# Design review: an antibody Fv against an Armatimonadota copper chaperone

The binder covered a helix, the loop leading into it and the neighboring strands of a copper chaperone from an Armatimonadota bacterium. This surface combined an aromatic patch with a mixture of acidic and basic side chains.

Target sequence: MAVVVFDVPGVRYWSDRDRVERALLDLGAQPEVDVLAPEHRVIVRYDPRRVTAAELAARLVGAGYPPASMAVEGEAVR

Starting heavy and light chains: VH: EVQLQESGPSLVKPSQTLSLTCSVTGDEIKRGKWSWIRKFPGNKLEYMGYIEYSGSTTYHPSLKSRISITRDTSKNQHYLQLSSVTTEDTATYYCANARLHYWGEGTLVTVSA VL: DIVLTQSPATLSVTPGDSVSLSCRASQSVRDALHWYQQKSHESPRLLIKYADELESGIPSRFSGSGSGTDFTLSINSVETEDFGMYFCQQFHQFPATFGGGTKLEIK

The two are predicted to dock like this:
Amino acid sequence: MAVVVFDVPGVRYWSDRDRVERALLDLGAQPEVDVLAPEHRVIVRYDPRRVTAAELAARLVGAGYPPASMAVEGEAVR
Amino acid sequence: EVQLQESGPSLVKPSQTLSLTCSVTGDEIKRGKWSWIRKFPGNKLEYMGYIEYSGSTTYHPSLKSRISITRDTSKNQHYLQLSSVTTEDTATYYCANARLHYWGEGTLVTVSA
Amino acid sequence: DIVLTQSPATLSVTPGDSVSLSCRASQSVRDALHWYQQKSHESPRLLIKYADELESGIPSRFSGSGSGTDFTLSINSVETEDFGMYFCQQFHQFPATFGGGTKLEIK
């Protein structure tokens, strides 16, 4: 299992978390998605053999929640 | 199908800590997002807080000094601790997933001297 | 906190009647309004999510409508198993909040 942290400025309301969660779960790899709305942060734990961080980022963009940055496990976030 | 069941004491004295366990069984969602809700006399429901996949917690502002939600994923359990209880904490306590799709049966906790 | 006001508090009907239950939010919750049924000695059961999406396994006589601040749960041809409490609940802002409920009871 791997972890990626996205900075997503568009996540402002708790209802944005539901939209983000549904978008990423529709990808079908069953990632574990935490949405910290006050911090504008999306944390995804996923199986890198089934889905990539880039695919997760692309799904966020497609759902209208483009990330400003991402950090895969151990990388700096900006 | 996910099933949730609350357990713990039904009577707690004022100033003590209320401690409840939620046991999760059924489908293979071993790492879930879990929440606690309580229903006061008079049918008022309060969403107390929840725990994310990462273990990060979010609590109702009125409770945040007294509440702790924790989990043990190896036992498929999550826990509620509410410190310094008063009679106003008398309620039926439910565990649920964070989206409130699956609910436990609820357990009545009475806070009385 | 977003306050949800449900009306009426009690609705007395005969099986076969069609009814509508109201939920009004103190500020916009967009479509993040959900409906639950709770019968005596049971836990709440999700009926409608996101204002108008029928939950899997819920009879089609239940439907929801509305957005923003005004929402309606409709039951077409009430059946005897439908009597109980109905709550609306919003997930737009934390904390999630619930309406005070409408009791649907037999006339």
């Amino acid at each position: 299992m791997a972890v990626v942290v996205f900075d997503v400025p568009g996540v402002r309301y708790w209802s944005d978390r539901d939209r983000v969660e549904r978008a990423l779960l529709d990808l079908g790899a069953q990632p574990e998605v935490d949405v910290l709305a006050p911090e504008h942060r999306v944390i995804v734990r996923y199986d890198p053999r089934r889905v990539t961080a880039a695919e997760l980022a692309a799904r966020l963009v497609g759902a209208g929640y483009p990330p400003a940055s991402m950090a895969v496990e151990g990388e700096a976030v900006r | 199908e996910v099933q949730l069941q609350e357990s713990g004491p039904s009577l707690v004295k004022p100033s003590q800590t209320l401690s409840l366990t939620c046991s999760v069984t059924g489908d293979e969602i071993k790492r879930g997002k879990w929440s606690w809700i309580r229903k006061f006399p008079g049918n008022k429901l309060e969403y107390m807080g929840y725990i994310e996949y990462s273990g990060s917690t979010t609590y109702h502002p009125s409770l945040k000094s007294r509440i702790s939600i924790t989990r043990d994923t190896s036992k498929n359990q999550h826990y509620l601790q509410l410190s310094s209880v008063t009679t106003e904490d008398t309620a039926t306590y439910y565990c649920a997933n964070a989206r409130l799709h699956y609910w436990g049966e609820g357990t009545l906790v009475t806070v009385s001297a | 906190d977003i306050v949800l006001t449900q009306s009426p508090a009690t609705l007395s009907v005969t099986p076969g009647d069609s009814v509508s239950l109201s939920c009004r939010a103190s500020q916009s919750v967009r479509d993040a309004l959900h409906w639950y049924q709770q019968k005596s000695h049971e836990s709440p059961r999700l009926l409608i999510k996101y204002a108008d999406e029928l939950e899997s396994g819920i009879p089609s006589r239940f439907s929801g409508s509305g957005s923003g601040t005004d929402f309606t749960l409709s039951i077409n041809s009430v059946e005897t198993e439908d009597f109980g409490m109905y709550f609306c609940q919003q997930f737009h802002q934390f904390p999630a909040t619930f309406g005070g409920g409408t009791k649907l009871e037999i006339k």

Numbering is sequential along each chain. On the target, loop residue Y13 preceded a helix bearing W14, S15, R17, D18, R19, E21 and R22, while the strands presented E32 through L36 and R45. Binder residues are labelled heavy or light throughout, and unlabelled residues belong to the target. All complexes were modelled, so structures and binding outcomes alike are predictions rather than measurements.

## 1. Light H92->F

Light H92, in CDR-L3, rested against Y13, made backbone hydrogen bonds with W14 and S15, and also bonded to S15 through its side chain. With phenylalanine there, predicted binding improved, and this became the working design.

The new residue kept the Y13 packing and backbone bonds but gave up the side-chain bond. Light R30 lost its links to S15 and D16, along with its proximity to the like-charged R19, while light Y50 gained packing on R19. A more hydrophobic ring probably suited Y13 better.

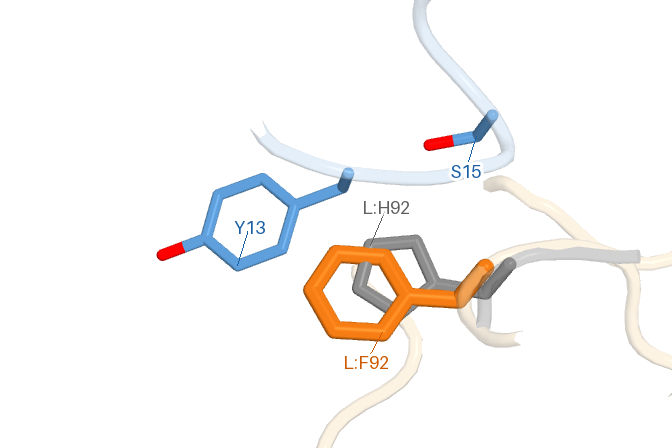
Light H92->F is shown with the old side chain in gray, the new one in orange, and target Y13 and S15 in blue. Here and below, any dashes link polar atoms that lie close in one sampled model; some don't hold up in repeat predictions, and the text doesn't count them.

## 2. Heavy A98->I

Heavy A98, in CDR-H3, only grazed R17. After mutation to isoleucine, modelled binding deteriorated.

Isoleucine reached W14, and heavy R99 gained a salt bridge to E21, but heavy Y47 lost its packing on W14 and light Y50 its packing on R19. The branched side chain may have unsettled its neighbors in this setting.

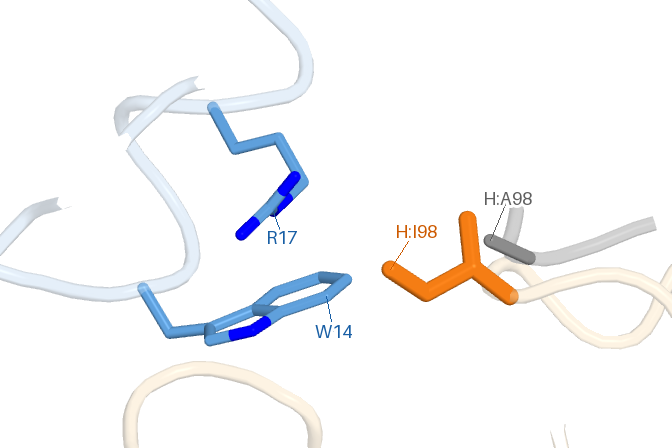
Heavy A98->I is shown with target W14 and R17.

## 3. Heavy E52->D

Heavy E52, in CDR-H2, lay against D34 and near E21, both acidic like itself. Shortening it to aspartate seemed to leave predicted affinity intact, and the mutation was not kept.

Aspartate was clear of E21 but still touched D34. The hydrogen bond from heavy Y50 to W14 disappeared, as did the side-chain bond from heavy S54 to D34. Reduced repulsion may have balanced those losses.

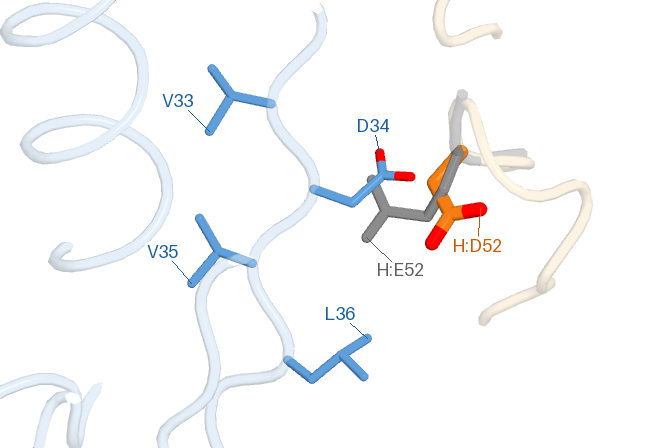
Heavy E52->D is shown with target V33, D34, V35 and L36.

## 4. Heavy R99->F

Heavy R99, in CDR-H3, pressed against D18 and formed a salt bridge with it. The phenylalanine variant's computed interaction lost strength against the working design.

The ring contacted W14 and D18 but could not pair with a charge, and heavy K33 lost its bond to the V33 backbone. New polar contacts elsewhere, with R17 and R19, apparently did not compensate for placing a nonpolar group against an acid.

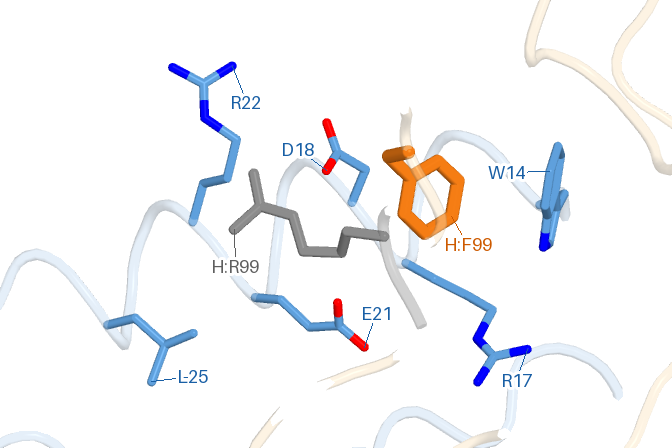
Heavy R99->F is shown with target residues including W14, D18, E21 and R22.

## 5. Heavy Y53->F and light Y50->V

Heavy Y53, in CDR-H2, lay along E32, V33 and D34, with its backbone bonded to D34. Light Y50, in CDR-L2, hydrogen-bonded to D18 and leaned on R19 and R22. With both mutations, the binder was expected to bind about as strongly, and the working design stayed unchanged.

Phenylalanine reproduced the strand contacts, suggesting that the hydroxyl was dispensable. Valine scarcely reached D18 and R22, although a new salt bridge from heavy R99 to E21 may have offset that loss.

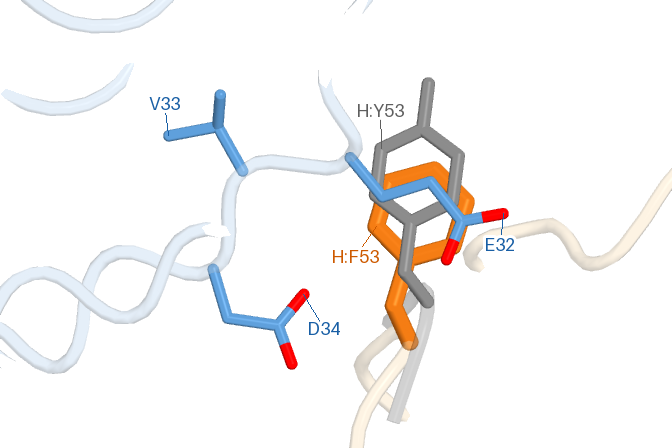
Heavy Y53->F is shown with target E32, V33 and D34.

## 6. Heavy R99->H and light F94->Y

Heavy R99 paired with D18, while light F94, in CDR-L3, lay against W14. With histidine and tyrosine in their places, predicted binding was severely compromised.

The complex could not be modelled reliably. A shorter, mostly neutral histidine would probably forfeit the salt bridge, and an added hydroxyl might fit poorly beside W14, but the effects could not be separated.

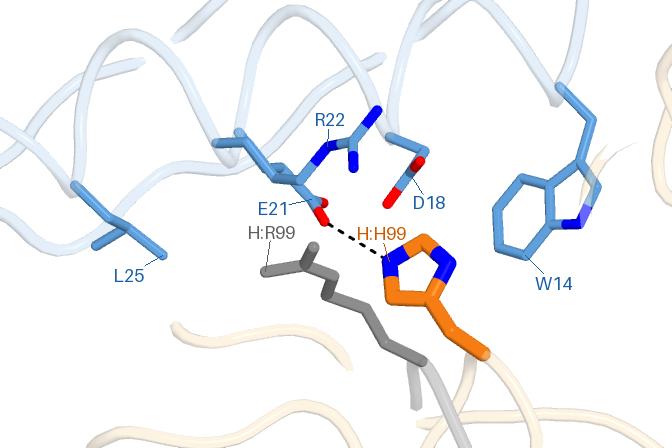
Heavy R99->H is shown with target W14, D18, E21, R22 and L25.

## 7. Light E53->W

Light E53, in CDR-L2, formed a salt bridge with R22. After mutation to tryptophan, computed binding deteriorated sharply.

The indole merely brushed R22, and W14 lost its packing with heavy Y47 and its hydrogen bond with heavy Y50. The likely cost was the exchange of a complementary charge for bulk that found little to rest on.

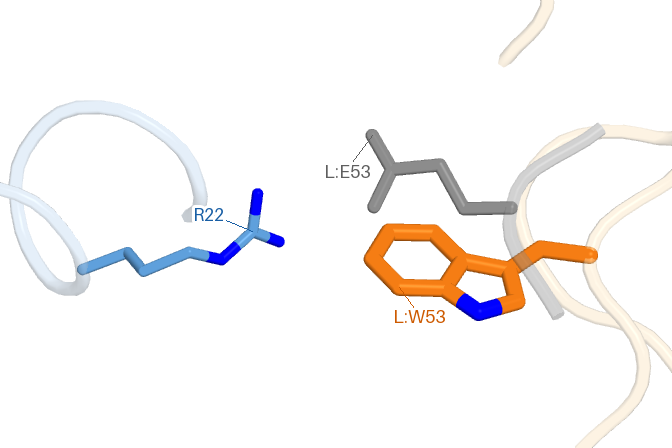
Light E53->W is shown with target R22.

## 8. Heavy R31->H, heavy Y50->E and light F92->G

Heavy R31, in CDR-H1, paired with E32 near R45. Heavy Y50, in CDR-H2, bonded to W14 and touched both W14 and R17, while light F92 held Y13 and the adjoining backbone. Together, the mutations seemed to diminish predicted affinity greatly.

No dependable binding arrangement emerged. Removing aromatic support around Y13 and W14 while weakening a charge pair could explain this, though no individual mutation could be blamed.

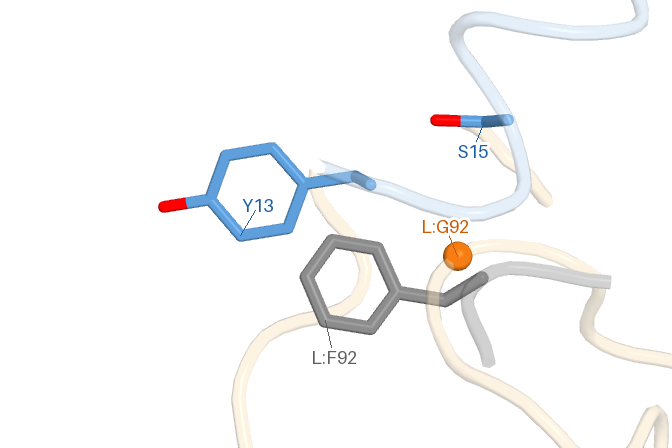
Light F92->G is shown with target Y13 and S15.

## 9. Light Y50->D

Light Y50 bonded to D18 and lay across R19 and R22. The aspartate variant's modelled interaction lost a great deal of strength against the working design.

Aspartate formed salt bridges with both arginines but also sat close to the acidic D18, and light F91 lost packing on S15 and D18. Since valine had been tolerated in design 5, the added charge was a likelier cause than the missing ring.

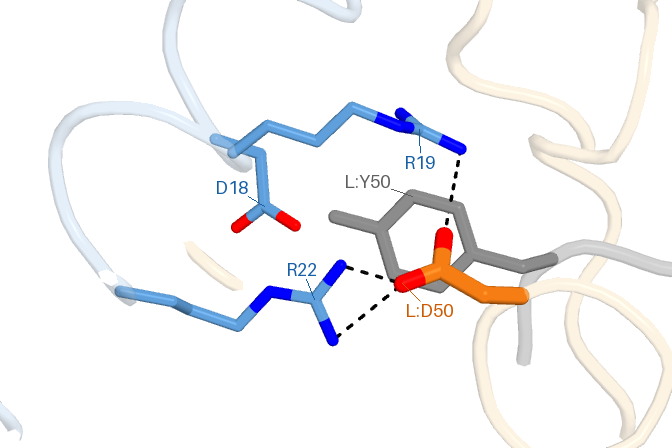
Light Y50->D is shown with target D18, R19 and R22.

## 10. Heavy Y53->I, light D31->T and light A32->N

Heavy Y53 covered E32 through D34. In CDR-L1, light D31 paired with R19, and light A32 just reached S15. With these mutations, the binder was expected to bind far less strongly.

Its placement was too uncertain to read contacts from. Loss of the flat ring, loss of the charge facing R19 and crowding near S15 were all plausible contributors.

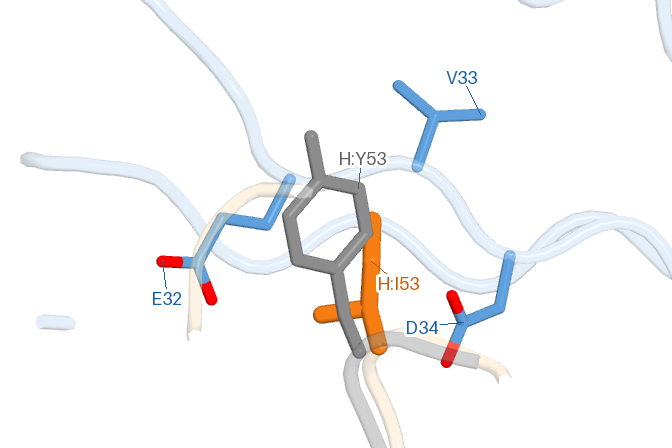
Heavy Y53->I is laid onto the earlier design's pose, with target E32, V33 and D34.

## 11. Heavy Y53->W

Heavy Y53 combined packing along E32 through D34 with a backbone bond to D34. With tryptophan there, predicted binding was badly compromised.

The larger ring touched E32 and R45, giving up V33, D34 and the backbone bond. Given that phenylalanine had preserved those contacts, the site appeared to need a ring of about tyrosine's size.

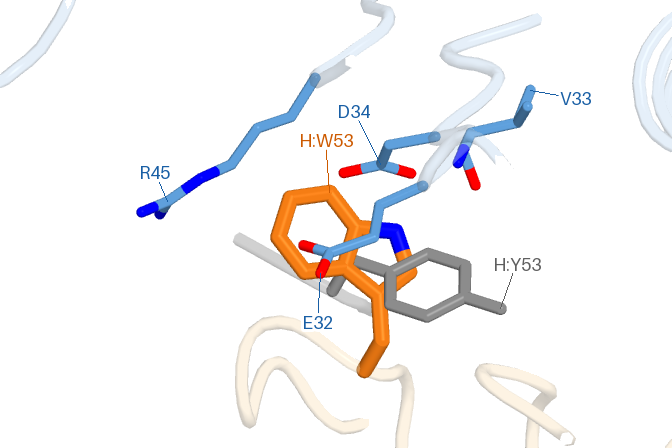
Heavy Y53->W is shown with target E32, V33, D34 and R45.

## 12. Heavy R31->W, light F92->V and light F94->Y

Heavy R31 bridged to E32, while light F92 and light F94 rested on Y13 and W14, respectively. After the combined mutations, computed binding deteriorated steeply.

The model gave no trustworthy contacts. The E32 charge pair could not have survived, and valine offered Y13 less surface. Light F94->Y had also appeared in design 6, but was never tested alone.

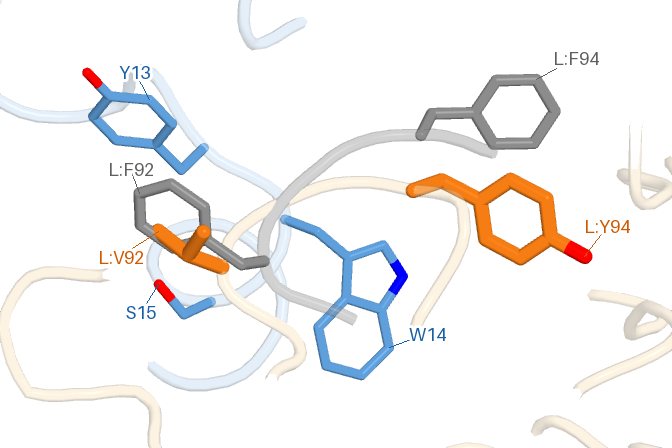
Light F92->V and light F94->Y are shown with target Y13, W14 and S15.

## 13. Heavy S54->K and light E53->R

Heavy S54, in CDR-H2, bonded to D34 through both backbone and side chain, and light E53 paired with R22. Making both positions basic seemed to diminish predicted affinity drastically.

The bound geometry remained unresolved. Arginine would probably repel R22, and lysine might not fit where the small serine had met D34, but their shares of the loss were unknown.

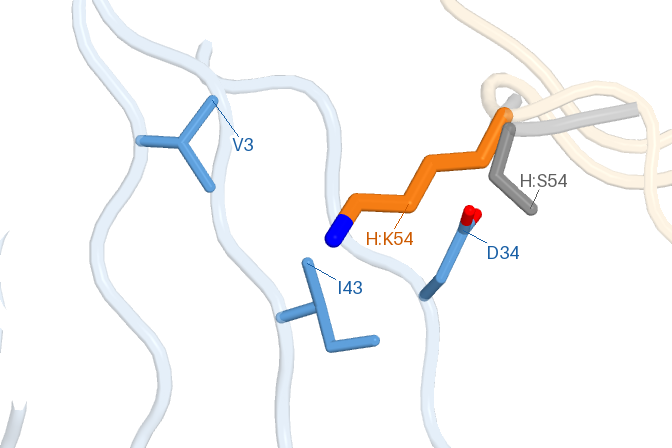
Heavy S54->K is laid onto the earlier design's pose, with target V3, D34 and I43.

## 14. Heavy K33->H

Heavy K33, in CDR-H1, sat near R17 and linked helix to strand through a salt bridge with E21 and a bond to the V33 backbone. The histidine variant's predicted interaction was weaker than the working design's.

Histidine made only a hydrogen bond to E21, and heavy Y47 and heavy Y50 stopped packing on W14. Although heavy Y53 picked up a bond to V33, lysine's reach and charge appeared hard to replace.

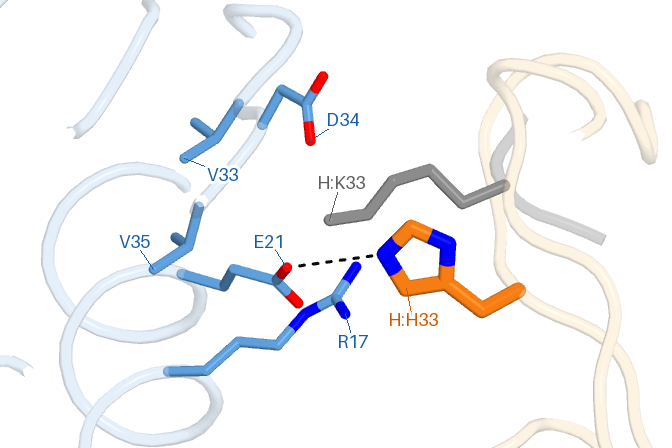
Heavy K33->H is shown with target R17, E21, V33, D34 and V35.

## 15. Heavy I29->S and heavy E52->D

Heavy I29, in CDR-H1, had no lasting contact with the target, while heavy E52 touched D34 near E21. With both mutations, the binder was predicted to bind more strongly, and the pair entered the working design.

Serine made no persistent contact either, and the interface changed just as in design 3, so the contacts did not explain the gain. Because aspartate alone had been neutral, serine probably helped indirectly, perhaps through loop shape. Whether it needed the aspartate was untested.

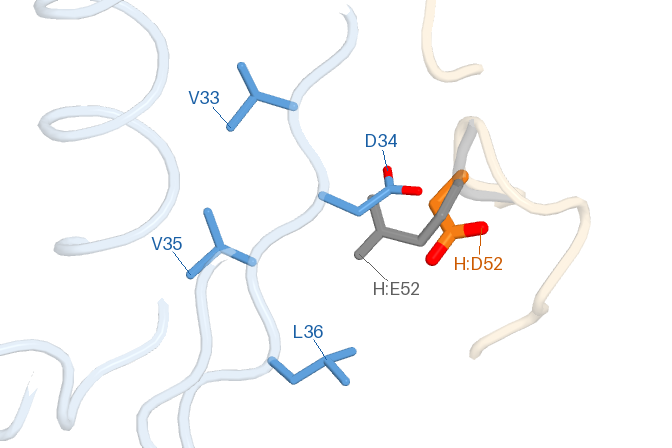
Heavy E52->D is shown beside target V33, D34, V35 and L36.

## 16. Heavy Y53->N, light E53->Q and light F91->W

Heavy Y53 lay along E32 through D34, and light E53 paired with R22. Light F91, in CDR-L3, nestled against W14, S15 and D18 and shared a backbone bond with S15. With all three replaced, modelled binding was severely compromised.

No convincing complex was obtained. The mutations removed a ring from the strand, neutralized the partner of R22 and added bulk against the helix, any of which might have hurt.

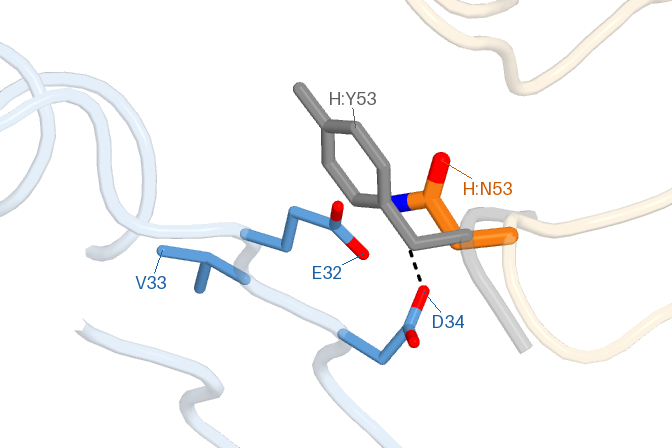
Heavy Y53->N is shown with target E32, V33 and D34.

## 17. Heavy A98->I, light Q93->T and light A96->S

Heavy A98 grazed R17. In CDR-L3, light Q93 skimmed W14 and light A96 sat against it. After these mutations, predicted binding improved, and all three were carried forward.

Isoleucine packed against both W14 and R17, threonine lightly touched Y13 and W14, and serine stayed against W14. Heavy Y50 regained its bond to W14, and heavy R99 added one to the D18 backbone. Unlike in design 2, heavy Y47 kept its W14 contact. The light-chain mutations or those from design 15 may have helped accommodate isoleucine, but the credit could not be divided.

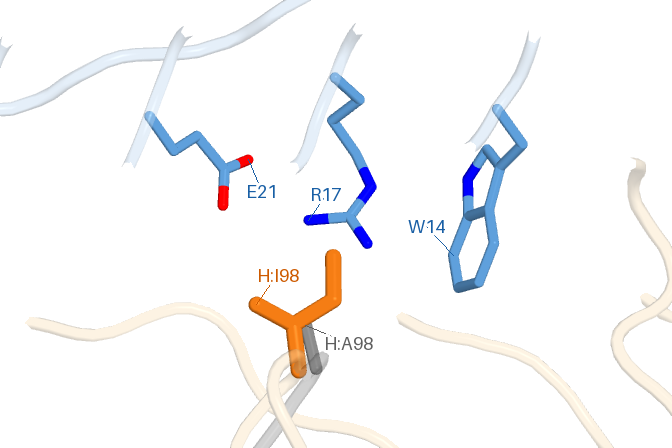
Heavy A98->I is shown with target W14, R17 and E21.

## 18. Heavy D52->K

Heavy D52 touched D34 despite their shared negative charge. Mutation to lysine seemed to diminish computed affinity greatly.

Lysine kept the packing and formed a salt bridge with D34, so the contacts did not account for the loss. The cost of burying a long, charged side chain, or repulsion from heavy K33, might have outweighed the new pair.

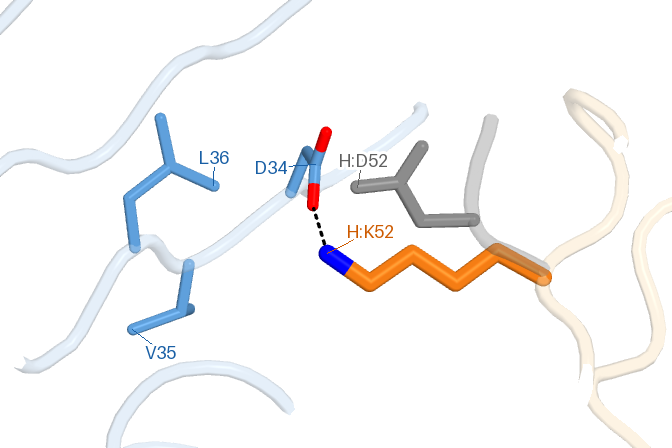
Heavy D52->K is shown with target D34, V35 and L36.

## The resulting binder

Design 17 was the best overall, with predicted binding far better than at the start. It carried heavy I29->S, E52->D and A98->I, together with light H92->F, Q93->T and A96->S.

Final heavy and light chains: VH: EVQLQESGPSLVKPSQTLSLTCSVTGDESKRGKWSWIRKFPGNKLEYMGYIDYSGSTTYHPSLKSRISITRDTSKNQHYLQLSSVTTEDTATYYCANIRLHYWGEGTLVTVSA VL: DIVLTQSPATLSVTPGDSVSLSCRASQSVRDALHWYQQKSHESPRLLIKYADELESGIPSRFSGSGSGTDFTLSINSVETEDFGMYFCQQFFTFPSTFGGGTKLEIK

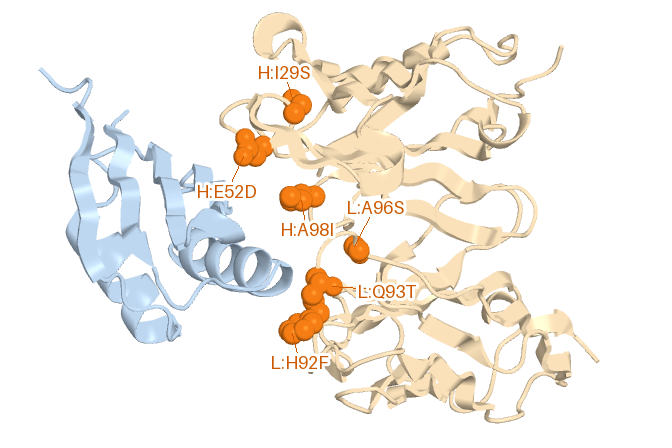
The whole final complex is shown with the target in pale blue, the binder in pale orange and the side chains that differ from the start as orange spheres.

## What this target wants from a binder

The predictions favored a largely aromatic enclosure for W14, built from heavy Y47, heavy Y50, light F91 and light F94, with light F92 against Y13. Heavy I98 and light S96 joined it as part of a favorable combination, although isoleucine alone had been unfavorable. Along the strand, the models favored tyrosine or phenylalanine at heavy 53 and retained backbone bonds from heavy 53 and heavy 54 to D34. Heavy 52 accepted either acid, with aspartate doing best alongside heavy S29.

Single mutations supported keeping heavy K33 opposite E21, heavy R99 opposite D18 and light E53 opposite R22. The pairs of heavy R31 with E32 and light D31 with R19 also persisted, but were probed only in combinations.

The predictions argued against tryptophan at heavy 53 or light 53, aspartate at light 50 and lysine at heavy 52. The last two formed new salt bridges yet fared far worse, so a nearby opposite charge on the target was not sufficient grounds for a mutation.